Antibody variants against a bacterial acyl-CoA thioester hydrolase

The antibody covers a patch of strands and loops on a bacterial acyl-CoA thioester hydrolase, where lysines and arginines lie among hydrophobic side chains. All structures and binding outcomes here come from computation, and none has been measured.

Target: MKKHSTTLRVRYAETDQMGVVYHGNYAQYFEIGRTEWLRSMGVTYKYMEKTGIMLPVISLICNFKKSALYDDVLTVTTQLRKTPSVKIEFEYEITNQNQELICTGSTILAFINKEINKPTRCPKYILEKLEL

Starting antibody: VH: EVQLQQSGPELVQPGASVKISCKTSGYTFTTKYMHWVKQSHGKSLEWIGGIDPYDGRTSYKQSFKDKATLTVDKSSSTAYMELNSLTSEDSAVYYCATEDLDYWGQGTLVTVSA VL: DILLTQSPAILSVSPGERVSFSCRASQSVVSFLHWFQQRINGSPRLLIEYADTLASGIPSRFSGSGSGTDFTLTINSVESEDIADYYCQQNLIEPLTFGSGTKLEIK

Here is the predicted structure of the unmutated complex.
Amino acid sequence: MKKHSTTLRVRYAETDQMGVVYHGNYAQYFEIGRTEWLRSMGVTYKYMEKTGIMLPVISLICNFKKSALYDDVLTVTTQLRKTPSVKIEFEYEITNQNQELICTGSTILAFINKEINKPTRCPKYILEKLEL
Amino acid sequence: EVQLQQSGPELVQPGASVKISCKTSGYTFTTKYMHWVKQSHGKSLEWIGGIDPYDGRTSYKQSFKDKATLTVDKSSSTAYMELNSLTSEDSAVYYCATEDLDYWGQGTLVTVSA
Amino acid sequence: DILLTQSPAILSVSPGERVSFSCRASQSVVSFLHWFQQRINGSPRLLIEYADTLASGIPSRFSGSGSGTDFTLTINSVESEDIADYYCQQNLIEPLTFGSGTKLEIK
Repeated sequence: MKKHSTTLRVRYAETDQMGVVYHGNYAQYFEIGRTEWLRSMGVTYKYMEKTGIMLPVISLICNFKKSALYDDVLTVTTQLRKTPSVKIEFEYEITNQNQELICTGSTILAFINKEINKPTRCPKYILEKLEL
Repeated sequence: EVQLQQSGPELVQPGASVKISCKTSGYTFTTKYMHWVKQSHGKSLEWIGGIDPYDGRTSYKQSFKDKATLTVDKSSSTAYMELNSLTSEDSAVYYCATEDLDYWGQGTLVTVSA
Repeated sequence: DILLTQSPAILSVSPGERVSFSCRASQSVVSFLHWFQQRINGSPRLLIEYADTLASGIPSRFSGSGSGTDFTLTINSVESEDIADYYCQQNLIEPLTFGSGTKLEIK
């Protein structure tokens, strides 16, 4: 399954007083990773929501390995765990500029039909863009 | 009409292996994850694992990782489950089922004789 | 693993009665809880998907409710053809798990 990598630089606002990234920010780094993964396949959250489909996170796992520091350059590598169904499942690996492992994790998101507020299958146009 | 047609019953000796087939029709085989489920006599259903026919990736319940091997043949739209090193505890009906568990095979009875 | 606990193990009712099946999950499955019917010598049959959505071809006397950890399957007016075992199943997180089942008997 296709991997996609994106980079970000840790900002001072993302760190605590000791210069270490606050653990809650890794969830946001995962969001950056999966958003860019989808965009690289021609899929955006904005268009999906415009057509009445929401994609909330229903499960999040973070495994912290090494602290990230202010001004580190982090690479978020995102991969699809399996072909999307009613759920889309992403795996993440975050490394620093020295290729040291910082964090791994996963998210499960569900396709929700906004009008009826119920789970629905991954839209056909998305499956086609993923060549599935 | 979606159909999942499983291979017939198997009577095997302890220590042997068996390979169960699940031939599909009525949908595009590579678009739906395939699950395998065990049901021992008079007992509940137990998920064994599943396979993504698009690229052959598998996931297994931990207790079945060394027992079951899932494969697919895209050209025949058929999924397979191989069970190895059979014991009497493996005697059961085995089902294949599509991703949403909305279509099931008829089941394959495996009997491991003492 | 998410444990699904079904109660009672056996329900015995007269035709036309309303019956409810209970399923409790060891942790929240949100609405990723489904109900199956299995008649003797038959394959499981999907009745209710996502807690409350009636599956295609299933009679309207079947309904589902609940979210999180507590779920109920209801048959509004039991018919003789409803004699079967009933299972709940979650597919939020692998491994997929099934409840132990409730047997429905008709007096």

Numbering runs sequentially along each chain. Antibody residues are marked heavy or light, and unmarked residues belong to the target. Each variant is compared with the parent, the best design up to that point.

Q: What comes of valine in place of light Ser31 and lysine in place of light Phe32? In CDR-L1, the serine grazes Pro119 and the phenylalanine rests on Val86, Lys87 and Ala110.

A: Predicted affinity falls sharply, and the parent stays. No reliable pose emerges, but trading a ring for a positive charge beside Lys87 is a plausible cause.

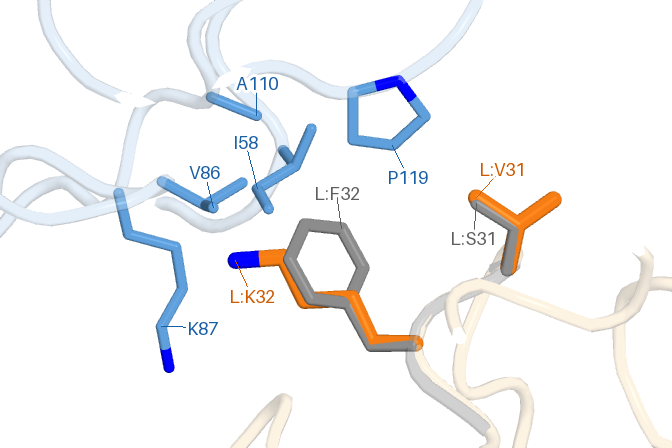
Light Val31 and Lys32 near Val86, Lys87 and Pro119, with old side chains gray, new ones orange and target residues blue. Throughout, dashed lines are the polar contacts of just the one model drawn; the description keeps to bonds found in a majority of the models.

Q: What about histidine in place of heavy Asp52 and glutamine in place of light Leu92? The aspartate hydrogen-bonds to Thr83, including its backbone. The leucine lies against Ile58, and its backbone hydrogen-bonds to Lys87.

A: Predicted affinity is far lower, so both are dropped. The complex cannot be modelled with confidence. Histidine may crowd Thr83, or polar glutamine may suit Ile58 poorly.

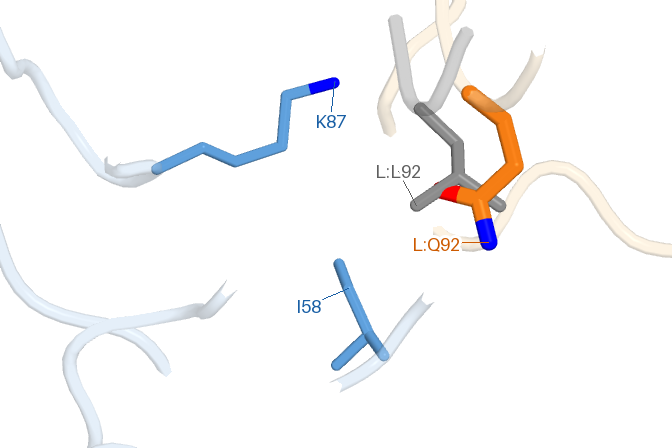
Light Gln92 with Ile58 and Lys87.

Q: How does the antibody fare with asparagine in place of heavy Ser59 and tyrosine in place of light Glu94? The serine just reaches Arg81, while the glutamate forms salt bridges with Arg81 and Lys82.

A: The pair brings a large fall in predicted affinity and is discarded. With no dependable pose, the likeliest explanation is the removal of an acid from two positive neighbours.

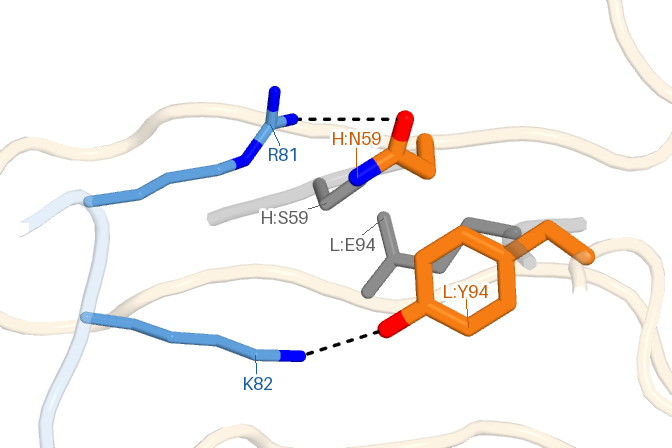
Light Tyr94 and heavy Asn59 with Arg81 and Lys82.

Q: What follows from aspartate in place of heavy Glu99? This CDR-H3 glutamate packs against and hydrogen-bonds to Ser85, and forms a salt bridge with Arg121.

A: Predicted affinity rises, and this variant becomes the parent. The shorter acid only brushes Ser85 and Arg121, while heavy Asp102 gains a salt bridge with Arg121. The loop may settle more comfortably, though the contacts do not clearly explain the gain.

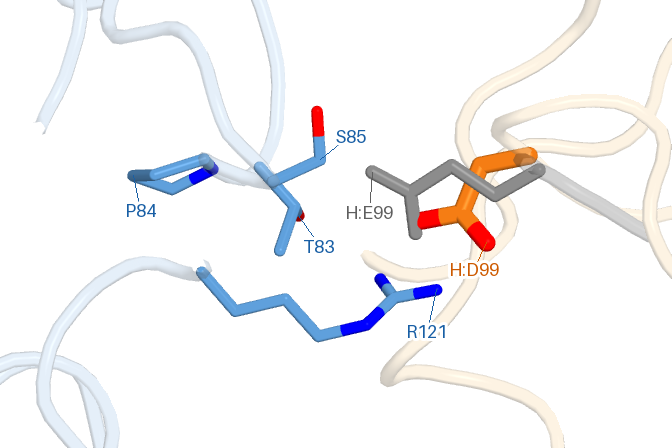
Heavy Asp99 with Ser85 and Arg121.

Q: What happens with glycine in place of light Leu92, the CDR-L3 residue touching Ile58 and Lys87?

A: Predicted affinity falls steeply, no trustworthy pose is found, and leucine stays. This lone change shows that the position matters. Glycine probably leaves Ile58 uncovered and loosens the backbone that bonds to Lys87.

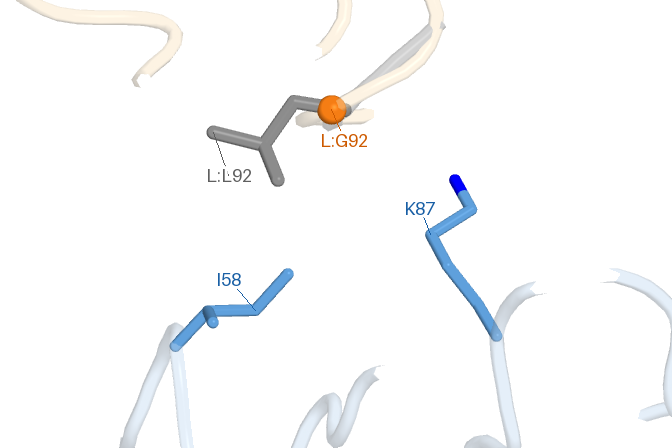
Light Gly92 with Ile58 and Lys87.

Q: What of arginine in place of heavy Lys32, valine in place of heavy Asp99 and isoleucine in place of light Ser31? The lysine sits near the like-charged Arg121. The aspartate lightly touches Ser85 and Arg121, and the serine grazes Pro119.

A: Predicted affinity is higher, and all three carry forward. Heavy Val99 packs against Ser85 and light Ile31 against Pro119, while heavy Arg32 remains near Arg121. Added nonpolar contact may help, but no single change can be credited.

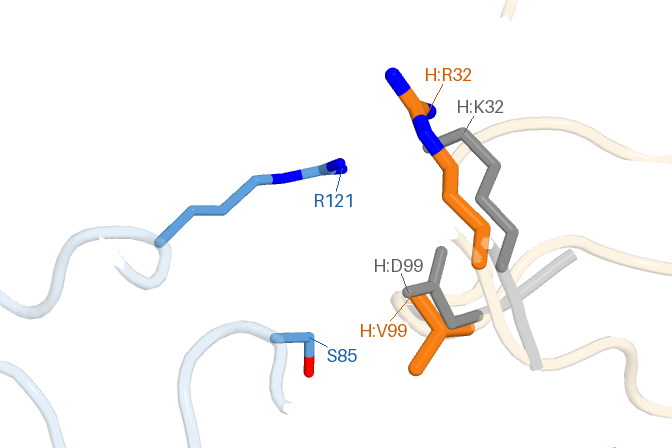
Heavy Val99 and Arg32 with Ser85 and Arg121.

Q: What results from histidine in place of heavy Tyr54 and aspartate in place of heavy Val99? The CDR-H2 tyrosine lies on Met1 and Leu132, and the valine on Ser85.

A: The pair becomes the parent, as predicted affinity rises. Histidine keeps both contacts, and heavy Arg57 now also meets Met1. The restored aspartate packs against Ser85 and pairs with Arg121, which heavy Asp102 releases. That salt bridge or the smaller ring could be responsible.

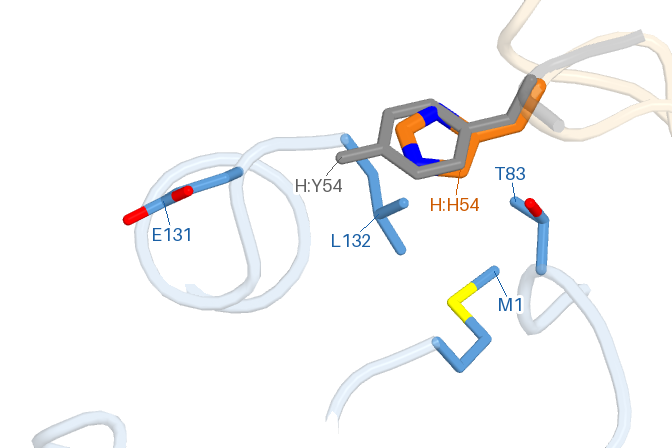
Heavy His54 with Met1, Glu131 and Leu132.

Q: How do glutamine in place of heavy Arg32 and glycine in place of heavy Asp55 turn out? The arginine is close to Arg121, and the aspartate skims Met1.

A: Predicted affinity is lower, and neither is kept. Glutamine hardly reaches Arg121, and glycine makes no lasting contact. Heavy Arg57 leaves Met1 for a salt bridge with Glu91, and heavy Asp99 loses its bridge to Arg121 while gaining a hydrogen bond to Ser85. These losses may outweigh any relief of repulsion.

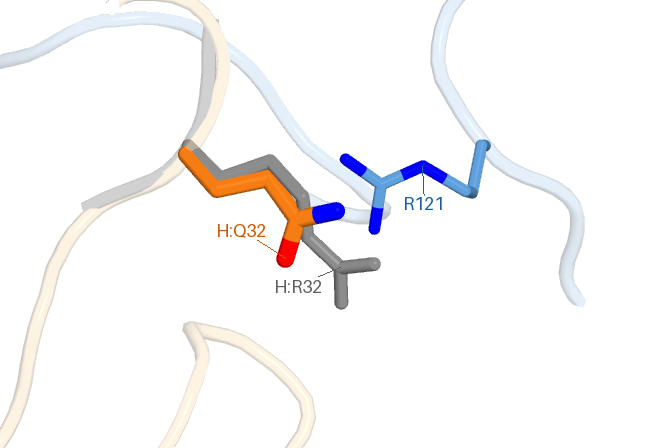
Heavy Gln32 with Arg121.

Q: And glutamate in place of heavy Arg32, with valine in place of heavy His54? The arginine neighbours Arg121, and the histidine covers Met1 and Leu132.

A: Predicted affinity falls, leaving the parent in place. Heavy Glu32 bridges to Arg121, but heavy Asp99 loses that bridge, so the acids may be competing. Valine holds Leu132 and misses Met1. New bonds from heavy Asp99 to Ser85 and light Glu94 to Arg81 evidently do not compensate.

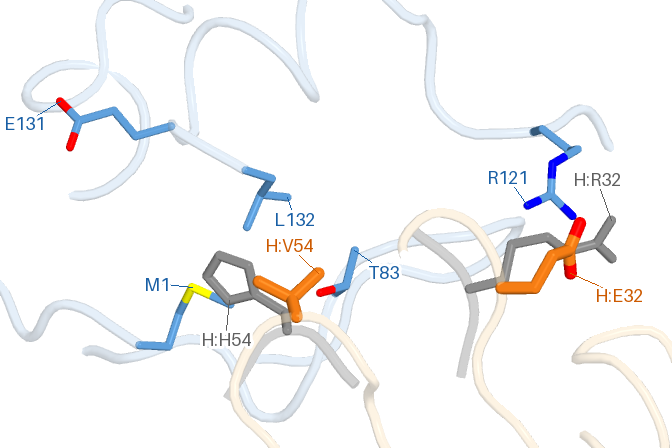
Heavy Val54 and Glu32 with Met1, Arg121 and Leu132.

Q: What is the effect of leucine in place of heavy Asp99, glutamate in place of heavy Asp100 and valine in place of light Phe32? Both aspartates pair with Arg121, the first also touching Ser85, and the phenylalanine rests on Ile58 and Lys87.

A: Predicted affinity is much lower, and all three are set aside. Leucine packs against Ser85 and Arg121, glutamate hydrogen-bonds to Ser85, and heavy Asp102 takes over the salt bridge. Valine scarcely reaches Ile58, and light Leu92 loses its bond to Lys87, suggesting that the ring supports this whole corner.

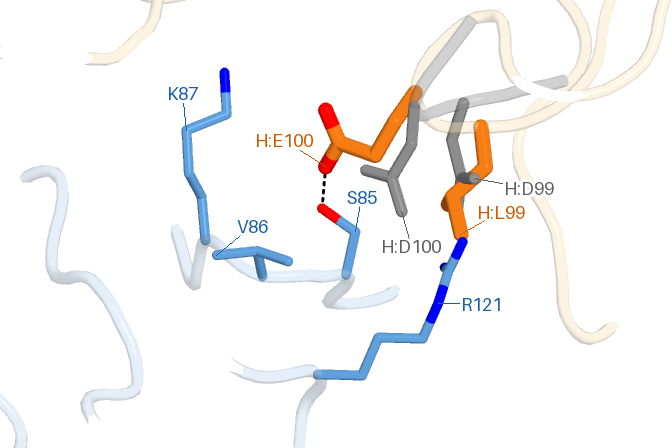
Heavy Glu100 and Leu99 with Ser85 and Arg121.

Q: Where do arginine in place of heavy Thr31 and glycine in place of heavy Asp52 lead? The threonine brushes Thr83, Arg121 and Leu132, and the aspartate hydrogen-bonds to Thr83.

A: Predicted affinity is about unchanged, and the parent stands. Arginine packs against Leu132 and bonds to its backbone, but approaches the positive Lys124. Glycine gives up the bonds to Thr83. Heavy Arg57 trades Met1 for Glu91, and light Glu94 pairs with Arg81. Gains and losses may cancel.

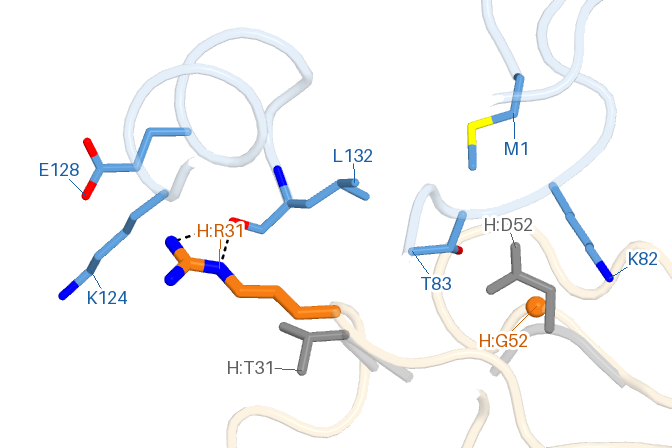
Heavy Arg31 and Gly52 with Thr83, Lys124 and Leu132.

Q: What about tyrosine in place of heavy Asp100 and alanine in place of light Phe32? The aspartate pairs with Arg121, and the phenylalanine covers Ile58 and Lys87.

A: A steep fall in predicted affinity rules the pair out, and no convincing pose appears. Alanine presumably leaves a gap where the ring lay, though tyrosine could also be too bulky.

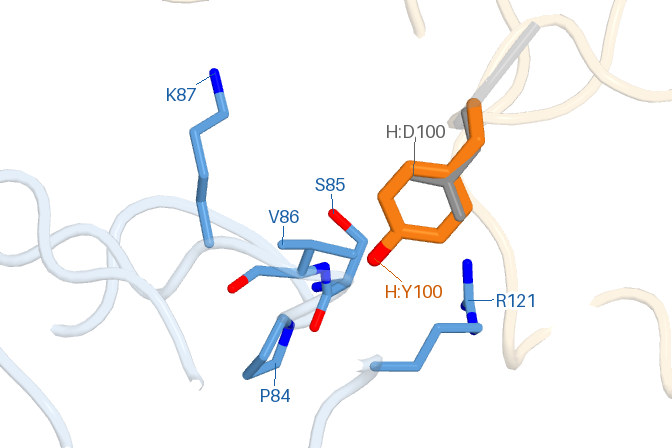
Heavy Tyr100 with Ser85, Val86 and Arg121.

Q: What comes of valine in place of heavy Asp100 and aspartate in place of light Asn91? The old aspartate bridges to Arg121, and the asparagine's backbone hydrogen-bonds to Lys87.

A: Predicted affinity is higher, making this the parent. Valine lightly touches Ser85, Val86 and Arg121, and light Asp91 keeps the backbone bond. The contacts do not account for the gain. Perhaps one acid suffices for Arg121 and negative charge is more useful near Lys87.

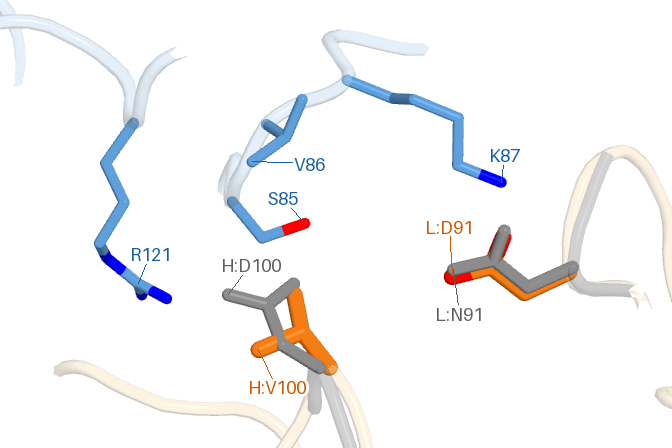
Heavy Val100 and light Asp91 with Ser85, Val86, Lys87 and Arg121.

Q: How does the design respond to proline in place of heavy Arg32 and phenylalanine in place of light Leu92? The arginine lies near Arg121, and the leucine contacts Ile58 and Lys87.

A: Predicted affinity falls a long way, and neither carries forward. Phenylalanine still meets Ile58, but the backbone bond to Lys87 is gone. Proline has no stable contact, heavy Asp99 slips off Ser85, and heavy Asp102 pairs with Arg121. Either the larger ring or the rigid proline may distort its loop.

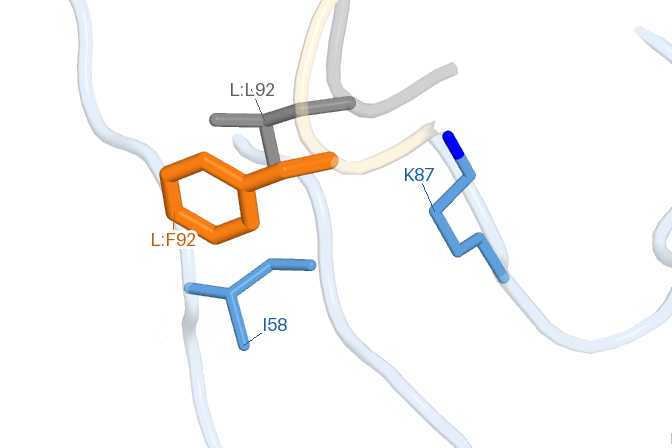
Light Phe92 with Ile58 and Lys87.

Q: What happens with tyrosine in place of light Phe32 and valine in place of light Tyr50? The phenylalanine lies on Ile58 and Lys87, and the CDR-L2 tyrosine on Val86 and Pro119.

A: Predicted affinity is far lower, so the parent is retained. Light Tyr32 keeps both contacts and adds Val86, while light Val50 holds only Pro119. Light Asp91 gains a salt bridge with Lys87, but hydrogen bonds from light Leu92 to Lys87 and light Thr53 to Lys118 vanish. Heavy His54 moves from Leu132 to Glu131. The changes probably shift how the antibody sits.

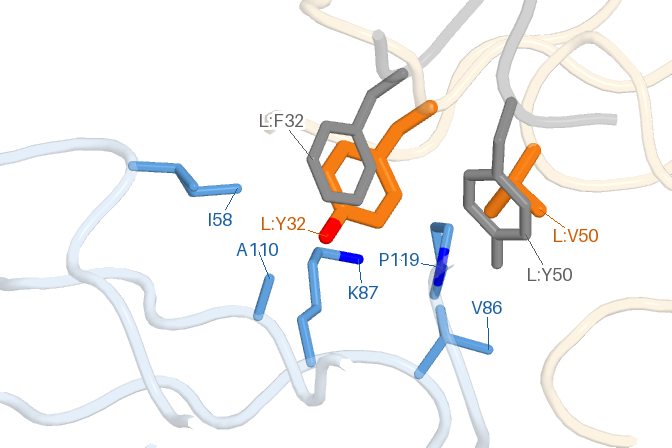
Light Tyr32 and Val50 with Ile58, Val86, Lys87 and Pro119.

The best design carries heavy Arg32, His54, Asp99 and Val100, with light Ile31 and Asp91. Its predicted affinity is far higher than at the start, and its interface is modelled with moderate confidence.

Final antibody: VH: EVQLQQSGPELVQPGASVKISCKTSGYTFTTRYMHWVKQSHGKSLEWIGGIDPHDGRTSYKQSFKDKATLTVDKSSSTAYMELNSLTSEDSAVYYCATDVLDYWGQGTLVTVSA VL: DILLTQSPAILSVSPGERVSFSCRASQSVVIFLHWFQQRINGSPRLLIEYADTLASGIPSRFSGSGSGTDFTLTINSVESEDIADYYCQQDLIEPLTFGSGTKLEIK

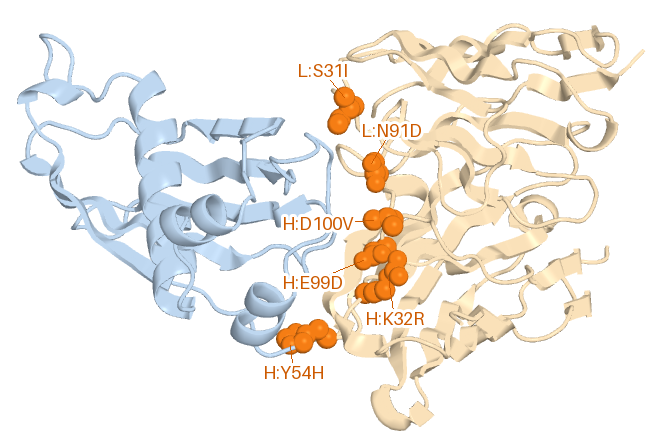
The final complex, with the target pale blue, the antibody pale orange and side chains that differ from the start as orange spheres.

Q: What does this target want from a binder?

A: The predictions favor hydrophobic cover for Ile58, Val86, Lys87 and Pro119, supplied by light Ile31, Phe32, Tyr50 and Leu92, with backbone hydrogen bonds from light Asp91 and Leu92 to Lys87. They favor acids facing the positive residues: heavy Asp99 at Arg121, light Glu94 at Lys82 and light Asp52 at Lys118. Heavy His54 supplies a compact ring against Met1 and Leu132, while heavy Val100 shows that a second acid at Arg121 is dispensable in this setting.

The predictions argue most strongly against replacing light Leu92 or Phe32, although the latter is only ever changed alongside other residues. They also give no support to removing heavy Arg32, despite its like-charged neighbour. An added salt bridge is no assurance of higher predicted affinity when packing or hydrogen bonds are lost with it.